# Fitting an antibody to a hydrophobic patch and its charged rim

The site on this bacterial HxlR family transcriptional regulator posed a mixed chemical problem. Its helices presented aromatic and aliphatic side chains right beside lysine, arginine and glutamate, so a binder had to cover greasy surface while accommodating charges of both signs.

Target: MSTHEKSGCPINLSLELVGDRWTLLIIRDLVFAGKRHFREFLQSDEGISSRTLAERLQTLQDEGILTRSDDPTHGLKTVYRLTEAGIDLLPVLATLGAWGSKHRKADDKLARIAEELTAGGEAALEQMKTALRAEHIV

Starting antibody Fv: VH: QVQLVQSGAEVQKPGASVKVSCKASGYTFTMYVMNWVRQATGQGLEWMGWMLLKADLTGYAQKFQGRVTLTRNTSISTAYMELTSLRSEDTAVYYCATNPFFFFFSIRGFDYWGQGTLVTVSS VL: DIQLTQSPSSLSASVGDSVTITCRASQGIDFFLAWYQQRPGKVPEVLIYAADDLESGVPSRFSGSGSGTDFTLTISSLQPEDVATYYCQKNKFYDTTFGQGTRLEIK

Modelled complex:
């Protein structure tokens, strides 16, 4: 198995995990849309395929960004939850959204929401992380 | 399906305290911000504070800072509002209200309200 | 703190009329404004959110407009069941304020 020569740059290392079309959208759905189940992620407006979603969820589990467990009320459905490393992507999503609202043609209301996510600074983001920990870290 | 059911009416004397409960059903209790709003007879709505039910996070309107305490018991899906040092102008209907959206910065307003709890403060 | 001032404080109109209620914010609040209806003896209900988005199940005769500091609620073709007090609400991150209300009656 050959290894790729890779930059040790932290930006590059991050892109090796989250630099595809879908990964940060899956994290967005976990953080902001309350999605926890495979079929919920499939319903995203961006239209991810079931094959791609399955592959990305597996990679995120393997990399310690997500955990999975069985739904205690439905033994046939898997529940996905963020880890601490996954929750640490919240500031990345907030900043990316604010950048997109400024430099891309975004829906006006969504752009304003994205900008408000960063307006409260580190204290507001830490409150949001506290809420995410309470939900996801069992 | 979402339902918020509040405790019954209360009569209190000036200087006492009151604690109103709000029991939630039909959604995951821990995924919502619970707000408390009061309305004196013939008056408008007055927001009192919020609580994130899954974590120890609260915020209070400045008018009520120091007199209101919001708590919860997640095992029974119930939120509480306690107001101390009661005065006659605290006579009002007290509502719990929430949005079933995932985080407390939802822009959709409060879609689900409890039925209200009348608190009367009189000598 | 941001204040919301509604105008008028009360109004009376006939079935079939079109009425407009305004809400002015003391500082800009972008589109973070909701409108509520409270019928006599009932709990408040959301009509409009995000300044102009109609809540599911609300009749289309209700509409909202505005951004920044000046907002309006319009009720076209008034019906008898529209007798209520109407409130605007700023709803932006942990910071919530209601307007003082506008009482609507049918004459």
């Amino acid at each position: 198995m050959s290894t790729h020569e890779k930059s040790g740059c932290p930006i590059n290392l991050s892109l090796e995990l989250v630099g595809d079309r879908w990964t940060l959208l899956i994290i967005r759905d976990l953080v902001f849309a309350g999605k926890r189940h495979f079929r919920e992620f499939l319903q995203s407006d961006e239209g991810i395929s079931s094959r791609t979603l399955a592959e990305r969820l597996q990679t995120l589990q393997d990399e310690g960004i997500l955990t999975r467990s069985d739904d205690p009320t439905h033994g046939l459905k898997t529940v996905y939850r963020l880890t601490e490393a996954g929750i640490d992507l919240l500031p990345v999503l907030a900043t990316l959204g604010a950048w997109g609202s400024k430099h891309r043609k975004a829906d006006d209301k969504l752009a304003r929401i994205a900008e408000e996510l960063t307006a409260g600074g580190e204290a507001a983001l830490e409150q949001m992380k506290t809420a995410l920990r309470a939900e996801h870290i069992v | 399906q979402v339902q918020l059911v509040q405790s019954g009416a209360e009569v209190q004397k000036p200087g006492a305290s009151v604690k109103v409960s709000c029991k939630a059903s039909g959604y995951t209790f821990t995924m919502y911000v619970m707000n408390w709003v009061r309305q004196a007879t013939g008056q408008g709505l007055e927001w009192m504070g919020w609580m994130l039910l899954k974590a120890d996070l609260t915020g209070y309107a400045q008018k009520f800072q120091g007199r209101v305490t919001l708590t919860r018991n997640t095992s029974i899906s119930t939120a509480y509002m306690e107001l101390t040092s009661l005065r006659s102008e605290d006579t009002a209907v007290y509502y719990c209200a929430t949005n079933p959206f995932f985080f407390f910065f939802s822009i959709r307003g409060f879609d689900y309200w409890g039925q209200g709890t009348l608190v009367t403060v009189s000598s | 703190d941001i204040q919301l001032t509604q105008s008028p404080s009360s109004l009376s109109a006939s079935v079939g009329d079109s009425v407009t209620i305004t809400c002015r914010a003391s500082q800009g609040i972008d589109f973070f404004l909701a409108w509520y209806q409270q019928r006599p003896g009932k709990v408040p209900e959301v009509l409009i959110y995000a300044a102009d988005d109609l809540e599911s199940g609300v009749p289309s005769r209700f509409s909202g407009s505005g951004s920044g500091t000046d907002f309006t609620l319009t009720i076209s073709s008034l019906q008898p069941e529209d007798v209520a007090t109407y409130y605007c609400q700023k709803n932006k991150f942990y910071d919530t304020t209601f307007g003082q209300g506008t009482r609507l009656e049918i004459k």

All structures and outcomes here were computed rather than measured. Antibody residues are marked HC (heavy chain) or LC (light chain) and numbered sequentially along each chain; unmarked residues are the target's. Each step mutated the reference, the best design up to that point.

## The light-chain edge and CDR-H1

The LC A50Y variant, modelled with the target, was seemingly a weaker binder. The CDR-L2 alanine had rested against K109 and hydrogen-bonded to it through the backbone. Tyrosine may have been too bulky there, but the variant had no reliable pose to confirm that.

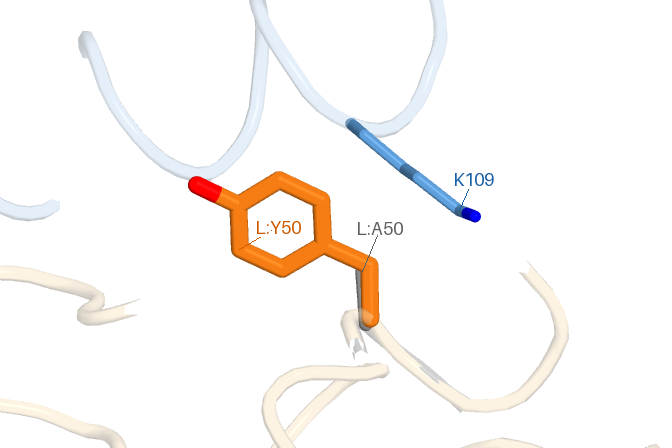
LC A50Y laid onto the earlier pose beside K109, with the old side chain gray, the new one orange and target residues blue. The close-ups each come from a single predicted structure, whose polar contacts are dashed; the description keeps to bonds found in a majority of the models.

Under HC M31L/F102Y with LC D30S/F93Q, predicted binding was worse. HC M31 had touched E135, HC F102 had touched G34, LC D30 had paired with R112, and LC F93 had covered E116 and L117. The new complex was too uncertain to single out a cause, and the starting design remained the reference.

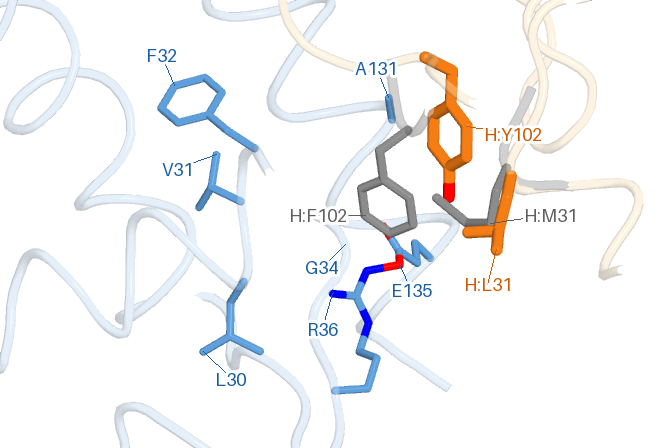
HC M31L/F102Y laid onto the earlier pose, near F32, G34, A131 and E135.

The effect of HC F29S on computed binding was strongly favorable, and this variant became the reference. The CDR-H1 phenylalanine had made no consistent target contact, and serine only grazed E135. However, the pose shifted, and LC F31 reached I113. Removing the ring probably let the antibody settle differently, since the serine's own contact explained little.

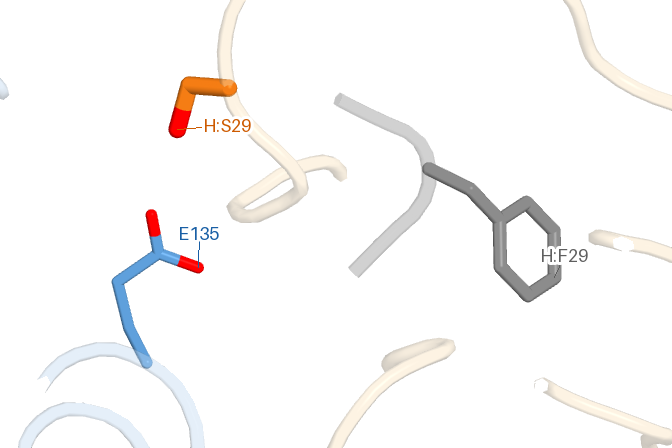
HC F29S near E135, with the old binder laid onto the new pose.

## The flanking helices

Modelled with the target, the variant carrying HC A55I and LC A50E/K92R/F93K appeared a far weaker binder and was dropped. HC A55 had skimmed T130 and A134, LC A50 had lain against K109, and LC K92 and LC F93 had both met E116, the lysine through a salt bridge. The new charges looked complementary on paper, yet no dependable pose emerged.

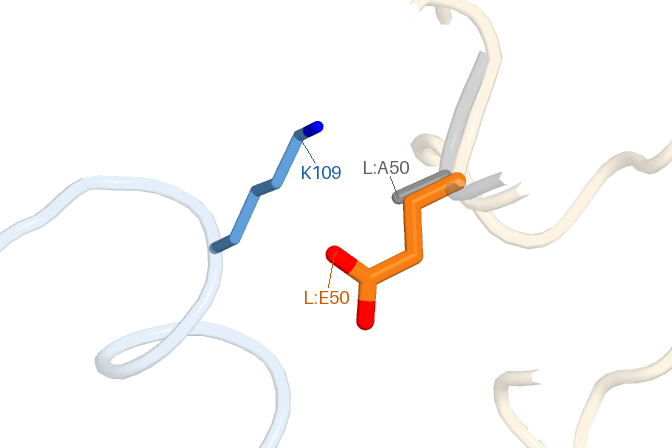
LC A50E beside target K109.

With HC F104L and LC F32R, predicted binding was worse, so the reference stood. In CDR-H3, HC F104 had touched target F32 and I113; leucine kept only the former, while HC I107 picked up I113. LC R32 replaced aromatic packing on E116 with a salt bridge, but LC K92 lost its own bridge to that glutamate, suggesting that one ion pair had merely displaced another.

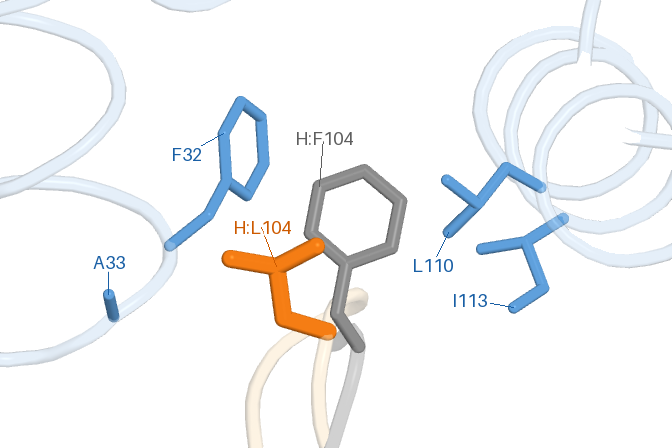
HC F104L among target F32, A33, L110 and I113.

The modelled effect of HC L52F/L57Y on binding was severely detrimental. These CDR-H2 leucines had sat against A131 and Q127, respectively. Larger, rigid rings may not have fitted against that helix, although the variant could not be placed with confidence. Both leucines stayed.

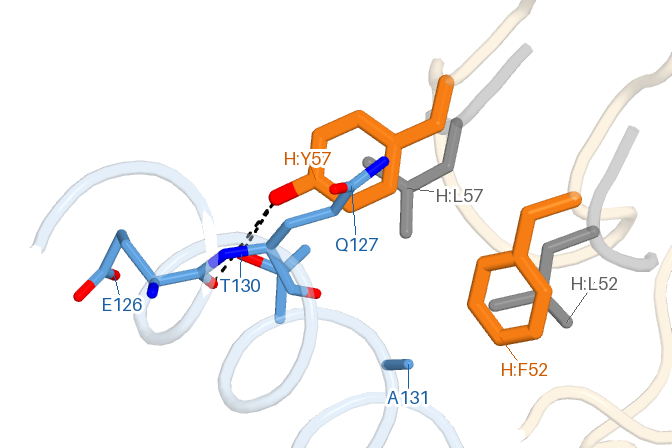
HC L52F/L57Y beside E126, Q127, T130 and A131.

## CDR-H3 and its surroundings

The HC M31L/F102Y variant was seemingly a stronger binder in the model and became the reference. HC L31 kept the methionine's contacts with A131 and E135. Where HC F102 had touched only target F32, tyrosine spread across V31, F32, A33 and G34. Nearby, HC F104 gained packing on R28 and A33 and a main-chain hydrogen bond with target F32. The contacts pointed toward the tyrosine, though neither mutation was tested alone.

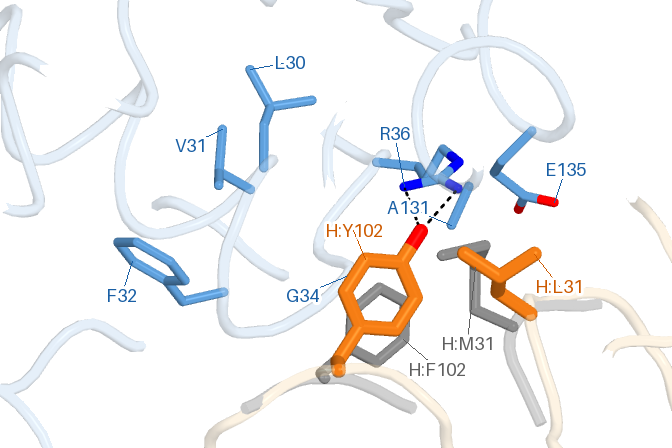
HC M31L/F102Y with target V31, F32, G34, A131 and E135.

Under HC F101W/F103L/F105D with LC T96S, predicted binding was better, and all four mutations were carried forward. HC W101 extended its predecessor's packing on M128 and A131 to L132, as a broader ring might. HC L103 gave up L117 and M128 but kept target F32 and I113, adding a backbone-to-backbone hydrogen bond with F32. HC Y102 left V31 and hydrogen-bonded to E135. HC D105 only brushed A33, where phenylalanine had packed, and LC position 96 made no steady contact before or after. The loop seemed to have exchanged some hydrophobic coverage for better backbone pairing.

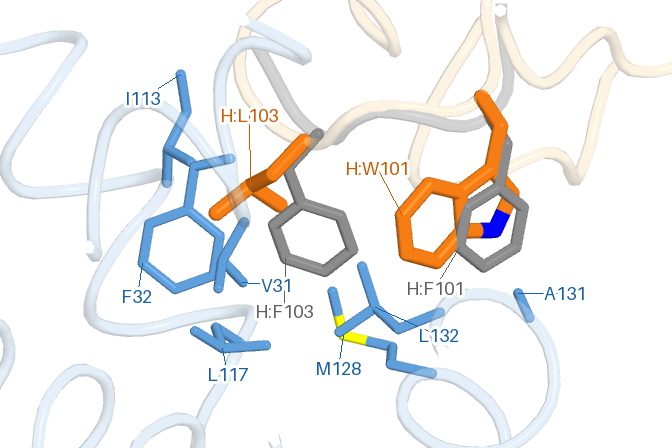
HC F101W/F103L with target F32, I113, L117, M128, A131 and L132.

The effect of HC F104L with LC D30E/F31D/K92H on computed binding was strongly detrimental, and the set was discarded. HC L104 kept the backbone bond but lost R28. LC E30 lost the salt bridge to R112 and sat near the like charges of E115 and E116. LC D31 took over that bridge but abandoned K109 and I113, while LC H92 offered E116 a hydrogen bond in place of an ion pair. Lost packing and repulsion plausibly both contributed.

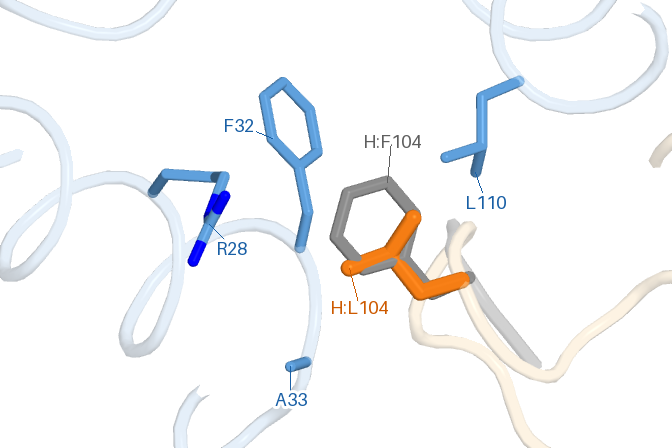
HC F104L beside target R28, F32, A33 and L110.

In the modelled complex, HC Y102Q/L103N looked a much weaker binder and was not kept. Glutamine retained only G34 from the tyrosine's footprint and lost the E135 hydrogen bond. Asparagine preserved the backbone bond to target F32 but not the leucine's packing on F32 and I113. Backbone pairing apparently needed nonpolar side chains around it.

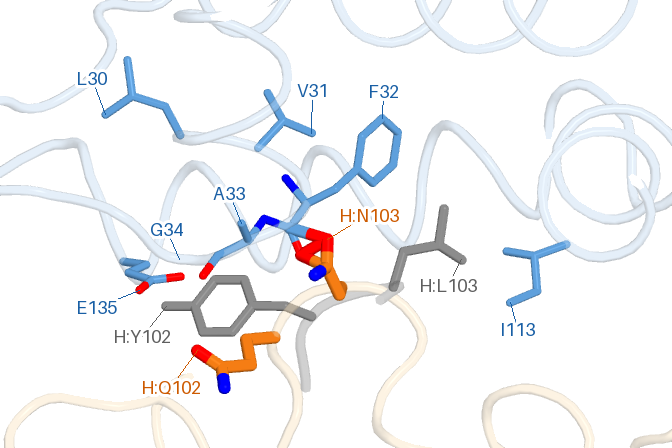
HC Y102Q/L103N with target F32, A33, G34, I113 and E135.

Predicted binding was far worse under HC L53P/Y102F/L103F with LC D53E, leaving the reference unchanged. Without its hydroxyl, HC F102 lost E135. HC F103 reached further than leucine, to E116, L117 and M128, yet both it and HC F104 lost their backbone bonds to target F32. LC E53 preserved the bridge to K109. HC position 53 had no steady contact either way, though proline could have altered CDR-H2. Wider hydrophobic coverage evidently did not make up for the rest.

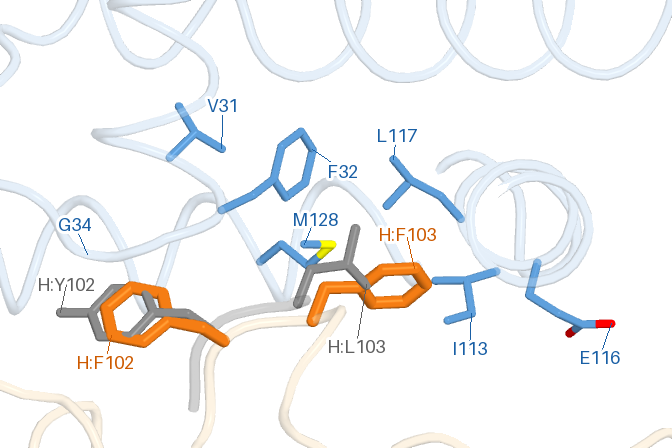
HC Y102F/L103F with target F32, G34, I113, E116, L117 and M128.

HC W101Y/D105F with LC F31Q/D53Y had a severely detrimental effect on modelled binding and was rejected. HC W101 had covered M128, A131 and L132, while HC D105 had scarcely met A33. LC F31 had lain across K109, R112 and I113, and LC D53 had paired with K109. Both packing and charge pairing were at stake, but without a trustworthy pose the cause stayed open.

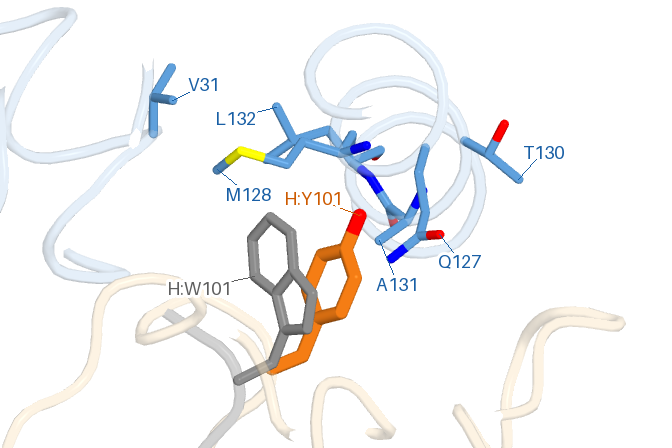
HC W101Y laid onto the earlier pose, near V31, M128, A131 and L132.

## CDR-H1 and the neighboring loops

The variant with HC M34I and LC D30S was seemingly a stronger binder when modelled, and it became the reference. LC D30 had bridged to R112 while sitting close to the negative E116. Serine barely reached R112 but removed that like-charge pairing, which may have outweighed the lost bridge. HC position 34 had no steady target contact before or after, so any contribution was presumably indirect. Elsewhere, HC Y102 regained V31 and hydrogen-bonded to H136.

Three mutations from the second step had now appeared in improved designs. That cast suspicion on the fourth, LC F93Q, although the backgrounds differed.

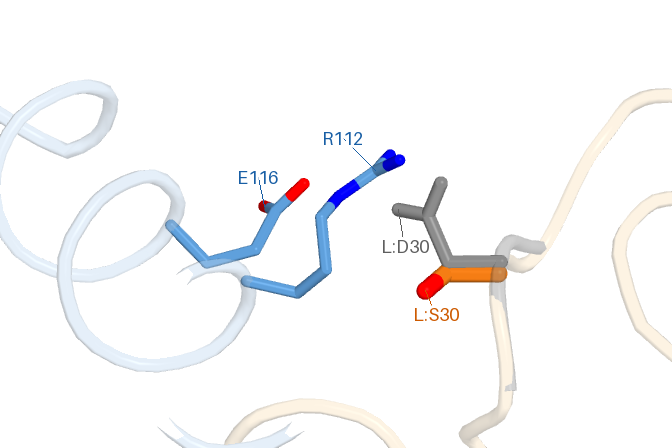
LC D30S beside R112 and E116.

Under HC T30G/T58K/F104L with LC F93L, predicted binding was worse, and the reference held. HC L104 touched I113 but gave up the ring's packing on target R28, F32 and A33, along with the backbone bond. LC L93 lost hold of E116 and L117. HC position 30 still grazed E135, and HC position 58 still had no steady contact. The missing rings seemed the likeliest cause.

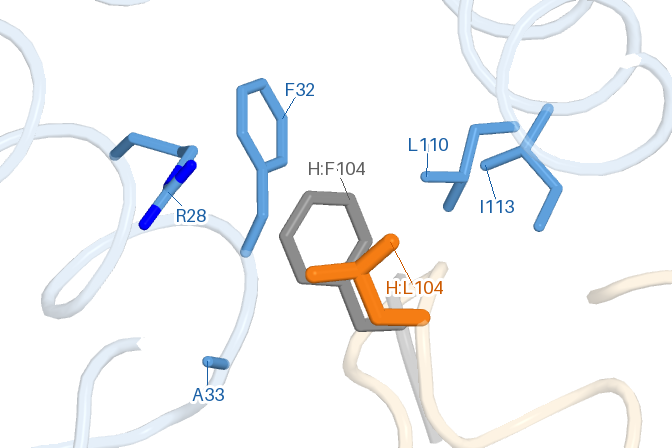
HC F104L with target R28, F32, A33, L110 and I113.

The computed effect of HC L31N/Y102V on binding was strongly detrimental, so neither mutation was kept. Asparagine exchanged packing on A131 and E135 for a backbone hydrogen bond to E135. Valine reached only A33, losing the tyrosine's broad footprint and its bond to H136, and HC L103 lost its backbone bond to target F32. A short, branched side chain probably could not span this surface.

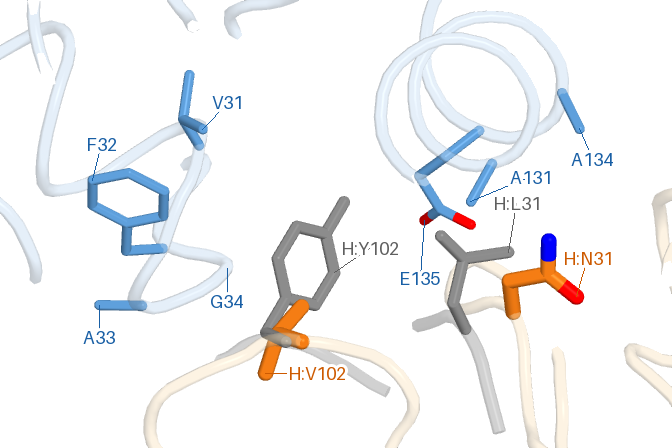
HC L31N/Y102V with target V31, F32, A33, G34, A131 and E135.

## The interface as a whole

The best design carried HC F29S/M31L/M34I/F101W/F102Y/F103L/F105D and LC D30S/T96S. It was predicted to bind far better than the start, with a confidently modelled interface.

Final Fv: VH: QVQLVQSGAEVQKPGASVKVSCKASGYTSTLYVINWVRQATGQGLEWMGWMLLKADLTGYAQKFQGRVTLTRNTSISTAYMELTSLRSEDTAVYYCATNPWYLFDSIRGFDYWGQGTLVTVSS VL: DIQLTQSPSSLSASVGDSVTITCRASQGISFFLAWYQQRPGKVPEVLIYAADDLESGVPSRFSGSGSGTDFTLTISSLQPEDVATYYCQKNKFYDSTFGQGTRLEIK

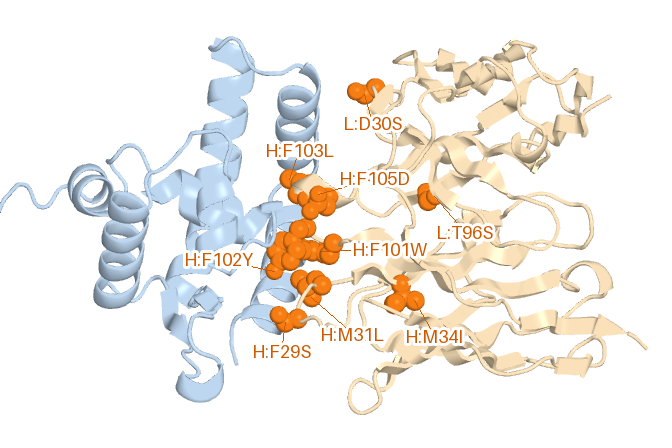
The final complex, with the target pale blue, the binder pale orange and side chains that differ from the start as orange spheres.

The predictions favored a CDR-H3 that combined hydrophobic packing with backbone pairing. HC W101 supplied a broad ring over M128, A131 and L132, and HC Y102 covered V31 through G34 while hydrogen-bonding to H136. A moderate aliphatic side chain at HC 103 and an aromatic one at HC 104 accompanied main-chain bonds to target F32. Around this core, the models favored leucines at HC 31, 52 and 57, and serine at HC 29, the only gain traced to a single mutation.

At the charged rim, they favored a small LC A50 and acidic LC D52 and LC D53 around K109, LC K92 against E116, a neutral LC S30, and phenylalanines at LC 31, 32 and 93 along the helix. Although most mutations came in groups, the predictions argued against bulk at LC 50 or in CDR-H2, extra acid near E115 and E116, and smaller side chains in place of the rings at HC 102 and 104.